Design review of a minibinder against a bacterial polymer-forming cytoskeletal protein

The starting design is an 80-residue minibinder that sits against the strands of its target, a bacterial polymer-forming cytoskeletal protein. All structures and binding effects described here are computed, not measured.

Target sequence: MAYMAPNAAANKEEKADTVFAADLEVQGTIKFTGSLMIEGVFNGEILSEGLLIVGPEAKVTATIRTKNLISKGEIQGDVFAGEQVVLEKTAVHNGNITSPGIVIERGSTFNGSCSMKRDASVGPQGN

Starting design: MYEVKFVDKNGKELVIKSSSKERFLGLLSFVLLQQVEKNPDNEILKKMYEESFEEVIRKNYQKYFDQYKDIEFDLILILN

The predicted pose of the binder on its target:
Amino acid sequence: MAYMAPNAAANKEEKADTVFAADLEVQGTIKFTGSLMIEGVFNGEILSEGLLIVGPEAKVTATIRTKNLISKGEIQGDVFAGEQVVLEKTAVHNGNITSPGIVIERGSTFNGSCSMKRDASVGPQGN
Amino acid sequence: MYEVKFVDKNGKELVIKSSSKERFLGLLSFVLLQQVEKNPDNEILKKMYEESFEEVIRKNYQKYFDQYKDIEFDLILILN
């Protein structure tokens, strides 16, 4: 069992450093390194080196770059994840997903293409 | 419903809406602080921040201001 990112499994899904509450609507470009849970409406771009959680009632229209994504709600847009994307059973995702790991749970809706590429394997020629 | 829209010279927009005055002012004040830090010579931004932050303090909304401190809003605002 040395395996399997046990630290990721030990992270509690309910906790995030910042929460955009359900009555909050934001349009713009945001960056963060820790974790963010969006429970409301977001439009724009998300740039992260951490964890994005999209709550079950959330509606996100964005290009998303993050390390990890857990979606329980609605996303319209493309996702580029450095480690993993999880679409949980209540999720609806319209757009393409590029990530080394992709989990699509039974019950979720996914309309788009998946590409399971690692950043190192693509190597922009070392540039 | 409380709402504000910022637009910079490049056409980038930041829009904040909330039905909660507390959450609206908390986020608005935090965004203005970031803009003041990016534009230290802009007296208009300083005054806008000070006015919004006085409301946050007077109404004891500090908790909402603190919850956003790890989020960077990537917008360069230029206000008249």

Two stretches of the binder pair with the target backbone. In strand 2, V15 and K17 hydrogen-bond to target Q27 and E25, and in the loop after helix 3, E72 and D74 do the same with target K31 and T29. Binder L27, Y68, I71 and F73 cover a largely hydrophobic surface formed by target T18, F20, L24, I30, F32 and L36, while binder R23 makes a salt bridge with target D23. Each candidate is built on and compared with the reference, the best design so far.

1. I16H likely disfavors complex formation strongly. Binder I16, in strand 2, only grazes target L24 and E25, yet with histidine the binder has no reliable placement. The more polar ring may upset the packing that holds this strand in position. The starting design remains the reference.

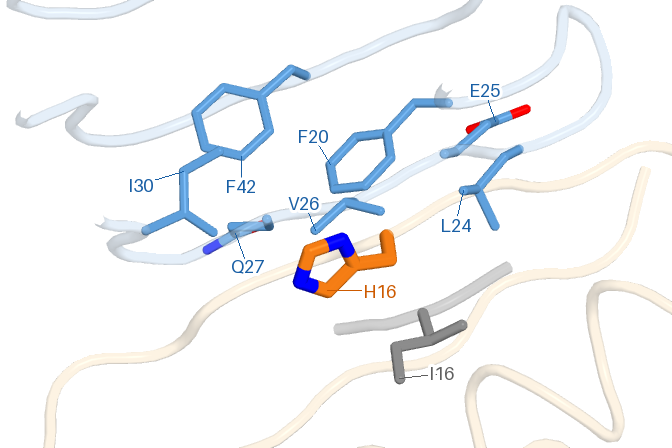
I16H overlaid on the earlier pose near target L24, E25 and V26, with the old side chain gray, the new one orange and target residues blue. The close-ups each come from a single predicted structure, whose polar contacts are dashed; the discussion ignores those that don't recur across predictions.

2. When you put K59L into the binder, predicted affinity for the target rises. Neither side chain at this helix 2 position keeps a contact with the target, although binder F73 gains packing against target F20. The benefit may be indirect, perhaps through a better-packed helix. K59L is carried forward.

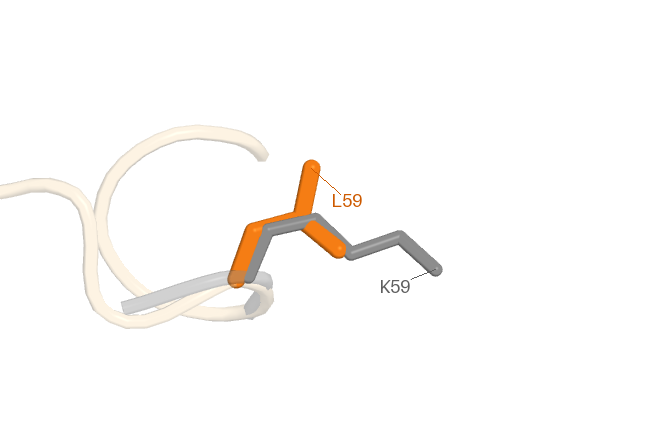
K59L, with no target residue near enough to show.

3. If the binder takes on Q67W, its engagement with the target will likely be impaired. This helix 3 position keeps its backbone hydrogen bond to target T18, and the indole adds packing against target T18 and V19. These contacts do not explain the decline, though the bulky ring may be awkward to accommodate. Q67 stays.

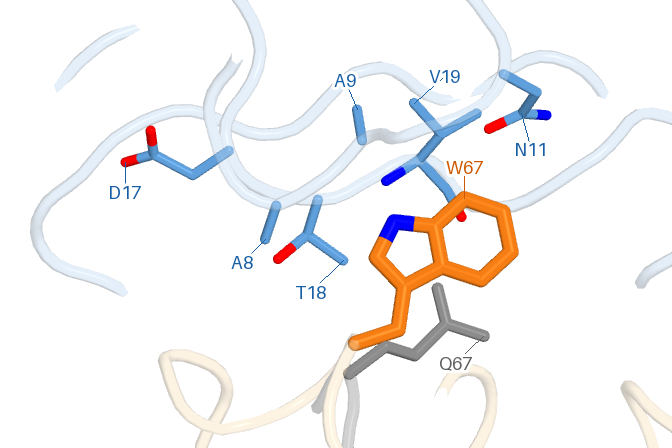
Q67W beside target D17, T18 and V19.

4. I16K/Y68L likely works heavily against complex formation. In the reference, binder I16 lies at the edge of contact and Y68 rests on target T18 and F20; the candidate has no dependable pose. Either the new charge in strand 2 or the loss of the helix 3 ring could be responsible, and neither change is kept.

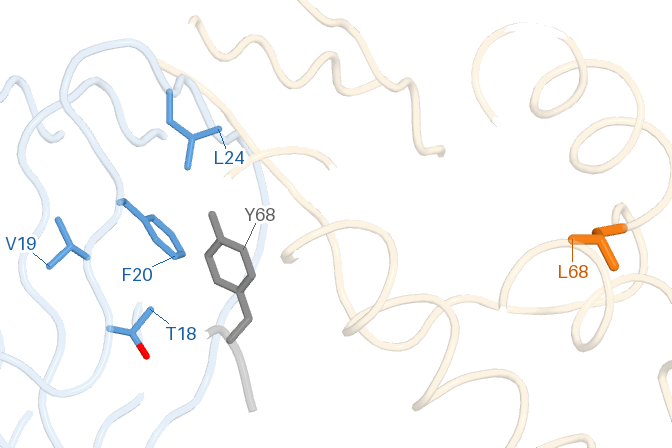
Y68L overlaid on the earlier pose near target T18, F20 and L24.

5. With D70G in the binder, affinity for the target is expected to rise. Binder D70, in the loop after helix 3, lies close to the like-charged target D17, whereas glycine makes no lasting contact. Relief of that repulsion is a plausible cause, and a more flexible loop may also help. D70G joins the reference.

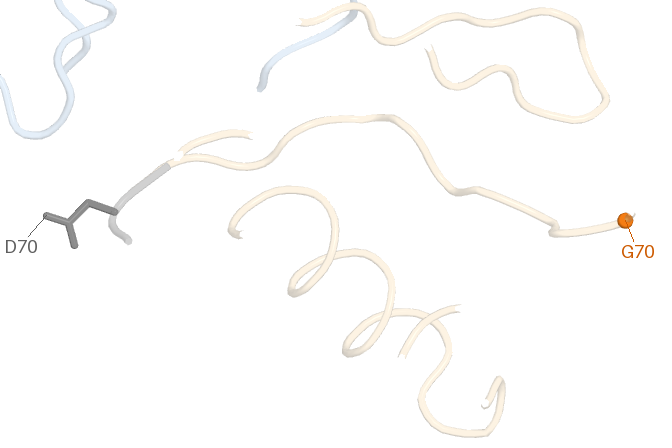
D70G with the earlier binder overlaid on the new pose and no target residue in range.

6. If the binder takes on F30V/I76V, its engagement will likely be enhanced. Binder position 30, in helix 1, has no persistent target contact before or after, and shortening loop residue I76 removes its packing against target T29. Elsewhere, binder Q67 gains packing on target T18, and I71 on target F20. Smaller side chains may let the binder settle more closely, but neither change can be credited alone. Both are carried forward.

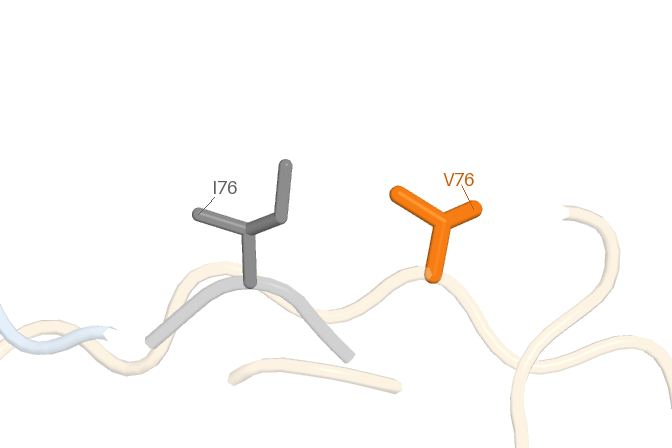
I76V with the earlier binder overlaid on the new pose and no target residue close enough to draw.

7. R23Y/F73Y likely disfavors complex formation by a wide margin. In helix 1, Y23 still touches target A21 but cannot replace the salt bridge to target D23. Loop residue Y73 keeps the contact with target I30 while bringing a hydroxyl to a hydrophobic surface. Hydrogen bonds from binder E13 to target Q27 and from the binder S19 backbone to target D23 also disappear. Either change could carry the cost, and both are dropped.

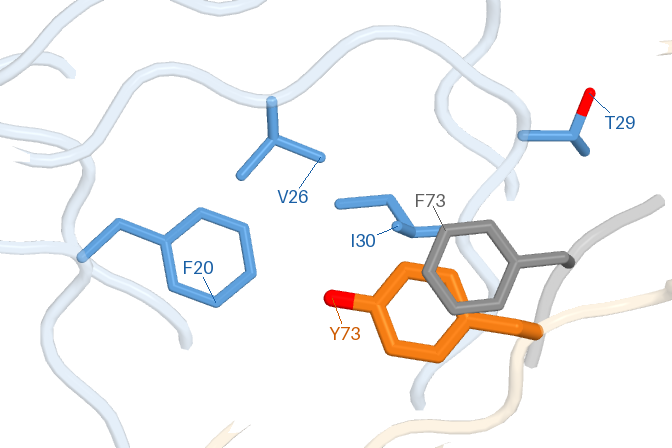
F73Y among target F20, V26, T29 and I30.

8. When you put Y68V into the binder, modelled affinity falls sharply. Tyrosine lies against target T18 and F20, and valine appears too short to reach them. Binder L27 picks up contact with target F20, but I71 loses target L36. This single change shows how much depends on position 68, and the reference keeps its tyrosine.

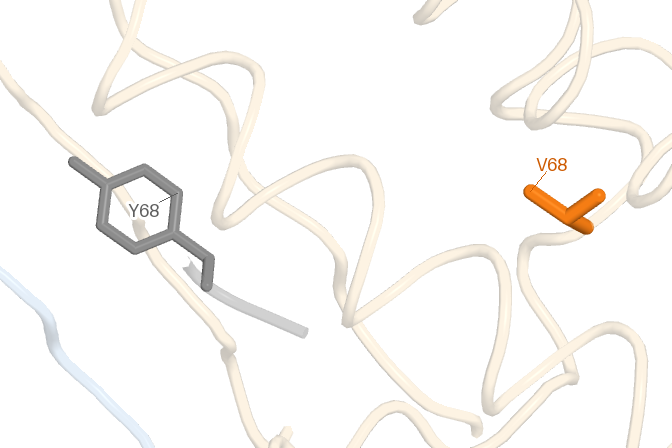
Y68V with the earlier binder overlaid on the new pose and no target residue nearby.

9. If the binder takes on V15Q/S18R, its engagement will likely be severely impaired. Both positions lie in strand 2, where V15 pairs with target Q27, and S18 hydrogen-bonds to target D23 and touches target L24. No convincing pose emerges afterward. Glutamine may support the strand less well, or arginine may crowd a site suited to serine. The reference stands.

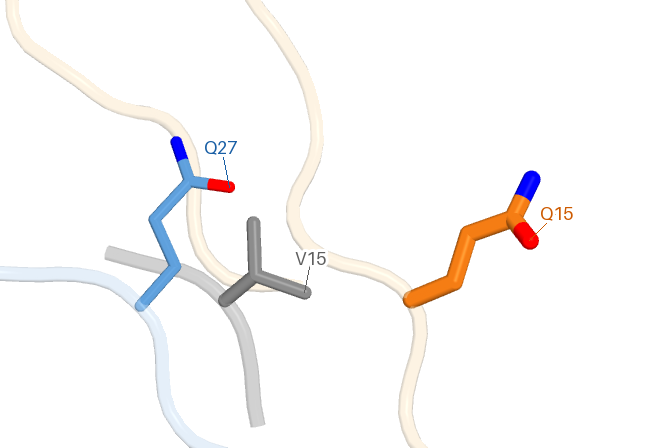
V15Q overlaid on the earlier pose beside target Q27.

10. L14K/Y68F likely makes complex formation much less favorable. In strand 2, K14 packs against target Q27, which leucine only brushed. Binder F68 retains target T18 and F20 and adds L24, but the binder loses the E13 hydrogen bond to target Q27 and the S19 backbone bond to target D23. The binder may sit differently, though the missing hydroxyl cannot be separated from the new lysine. Neither change is kept.

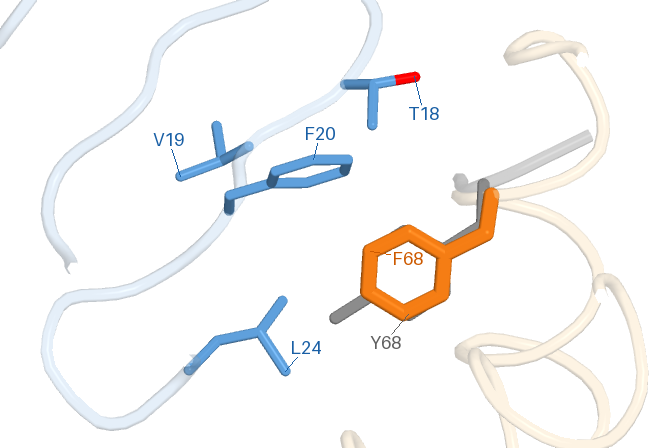
Y68F beside target T18, V19, F20 and L24.

11. Putting I71K into the binder lowers predicted affinity greatly. Loop residue I71 nestles among target T18, F20, I30, F32 and L36, and lysine holds none of these contacts, presumably because burying its charge is costly. The pose shifts: binder V76 meets target T29, while S19 and Q67 lose their hydrogen bonds to target D23 and T18, respectively. I71 stays.

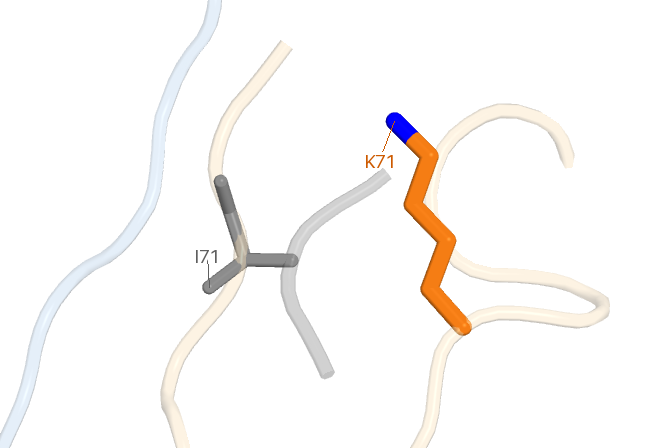
I71K with the earlier binder overlaid on the new pose and no target residue in range.

12. If the binder takes on F73N, its engagement will likely be much weaker. F73 rests on target I30, between the two binder loop residues that pair with the target backbone. With asparagine, no reliable pose is found, which suggests that a small polar amide cannot replace the ring as a hydrophobic anchor. F73 stays.

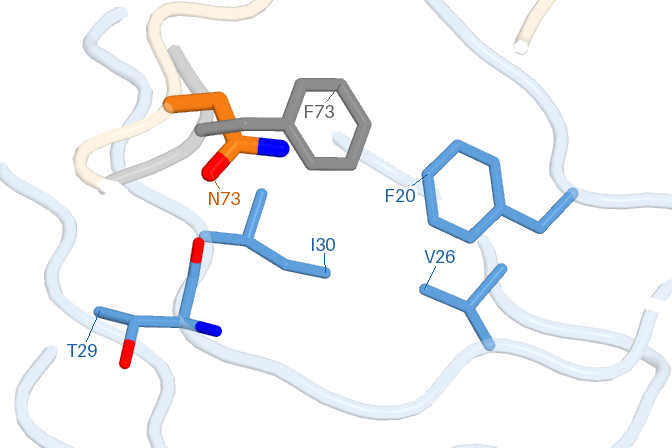
F73N near target F20, V26, T29 and I30.

13. Y68W likely disfavors complex formation strongly. Tryptophan keeps target T18 and F20 and reaches target L24, while binder S18 loses its own L24 contact and gains a hydrogen bond to the target D23 backbone. The binder E13 and S19 bonds lost in candidate 10 vanish again. The larger ring may disturb the seating of strand 2, so fit seems to matter more than added contact. The change is dropped.

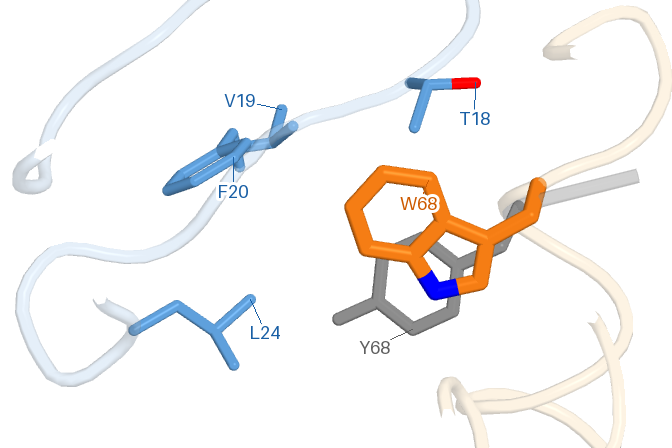
Y68W beside target T18, V19, F20 and L24.

14. When you put V15F/Q67N into the binder, computed affinity roughly holds. Binder F15 preserves the backbone pairing with target Q27 and moves its packing to target E25, which binder K17 no longer packs against. N67 keeps glutamine's contacts with target T18 and adds a hydrogen bond to the target V19 backbone, while binder Y68 trades target T18 for L24. Gains and losses may cancel, and the reference is unchanged.

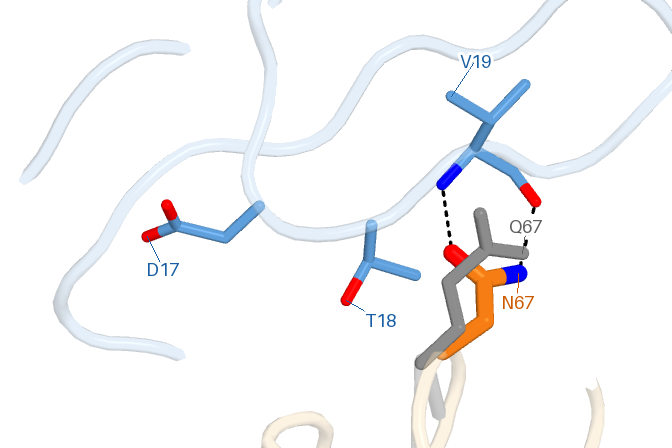
Q67N next to target D17, T18 and V19.

15. If the binder takes on E72T, its engagement will likely be impaired. Both residues at this loop position pair with and pack against target K31, and binder K12 gains a hydrogen bond to target T29, so the contacts offer no clear cause. Glutamate may supply a longer-range attraction to target K31 that threonine lacks. E72 stays.

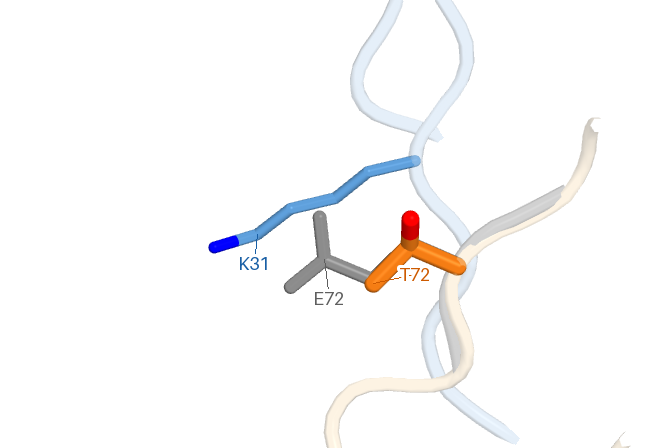
E72T beside target K31.

16. E13K likely leaves complex formation about unaffected. In strand 2, E13 hydrogen-bonds to target Q27, whereas lysine only skims target Q27 and G28. That bond appears dispensable, so its loss alone probably does not explain candidates 7, 10 and 13. The reference keeps E13.

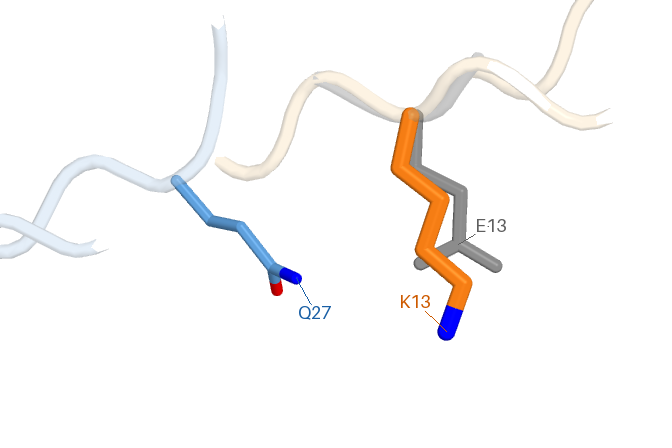
E13K beside target Q27.

The best design is candidate 6, which carries F30V/K59L/D70G/I76V. It is predicted to bind far better than the starting design, and its interface is modelled with confidence.

Final design: MYEVKFVDKNGKELVIKSSSKERFLGLLSVVLLQQVEKNPDNEILKKMYEESFEEVIRLNYQKYFDQYKGIEFDLVLILN

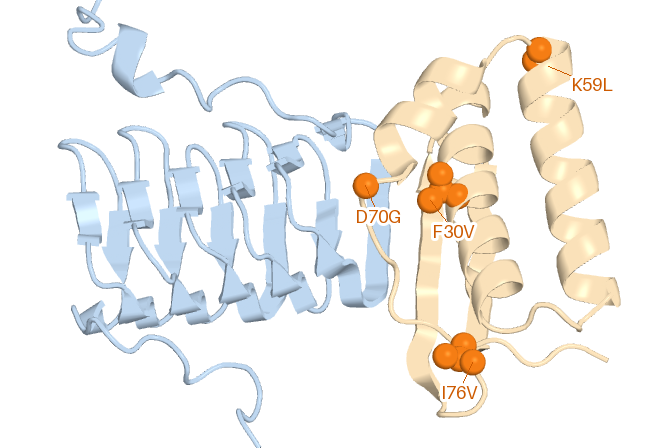
The final complex, with the target pale blue, the binder pale orange and the changes F30V/K59L/D70G/I76V as orange spheres.

The predictions favor a binder that pairs with the target backbone through positions 15, 17, 72 and 74 and fits closely over the hydrophobic surface around target F20 and I30. That surface is best served by an aliphatic isoleucine at binder position 71, a nonpolar ring at 73 and tyrosine at 68, where both valine and tryptophan fare much worse. The predictions also favor isoleucine at 16 and glutamate at 72, opposite target K31. Keeping binder S18 and R23 beside target D23 is prudent, although each is tested only alongside another change.

At the margins, the predictions favor leucine at 59, glycine in place of an acid near target D17, and the pair of valines at 30 and 76, none of which holds a direct target contact. Binder position 13 tolerates a charge reversal. The changes to avoid are polar or charged side chains at 16, 71 and 73, and tryptophan at 67 or 68, where extra contact comes with weaker predicted binding.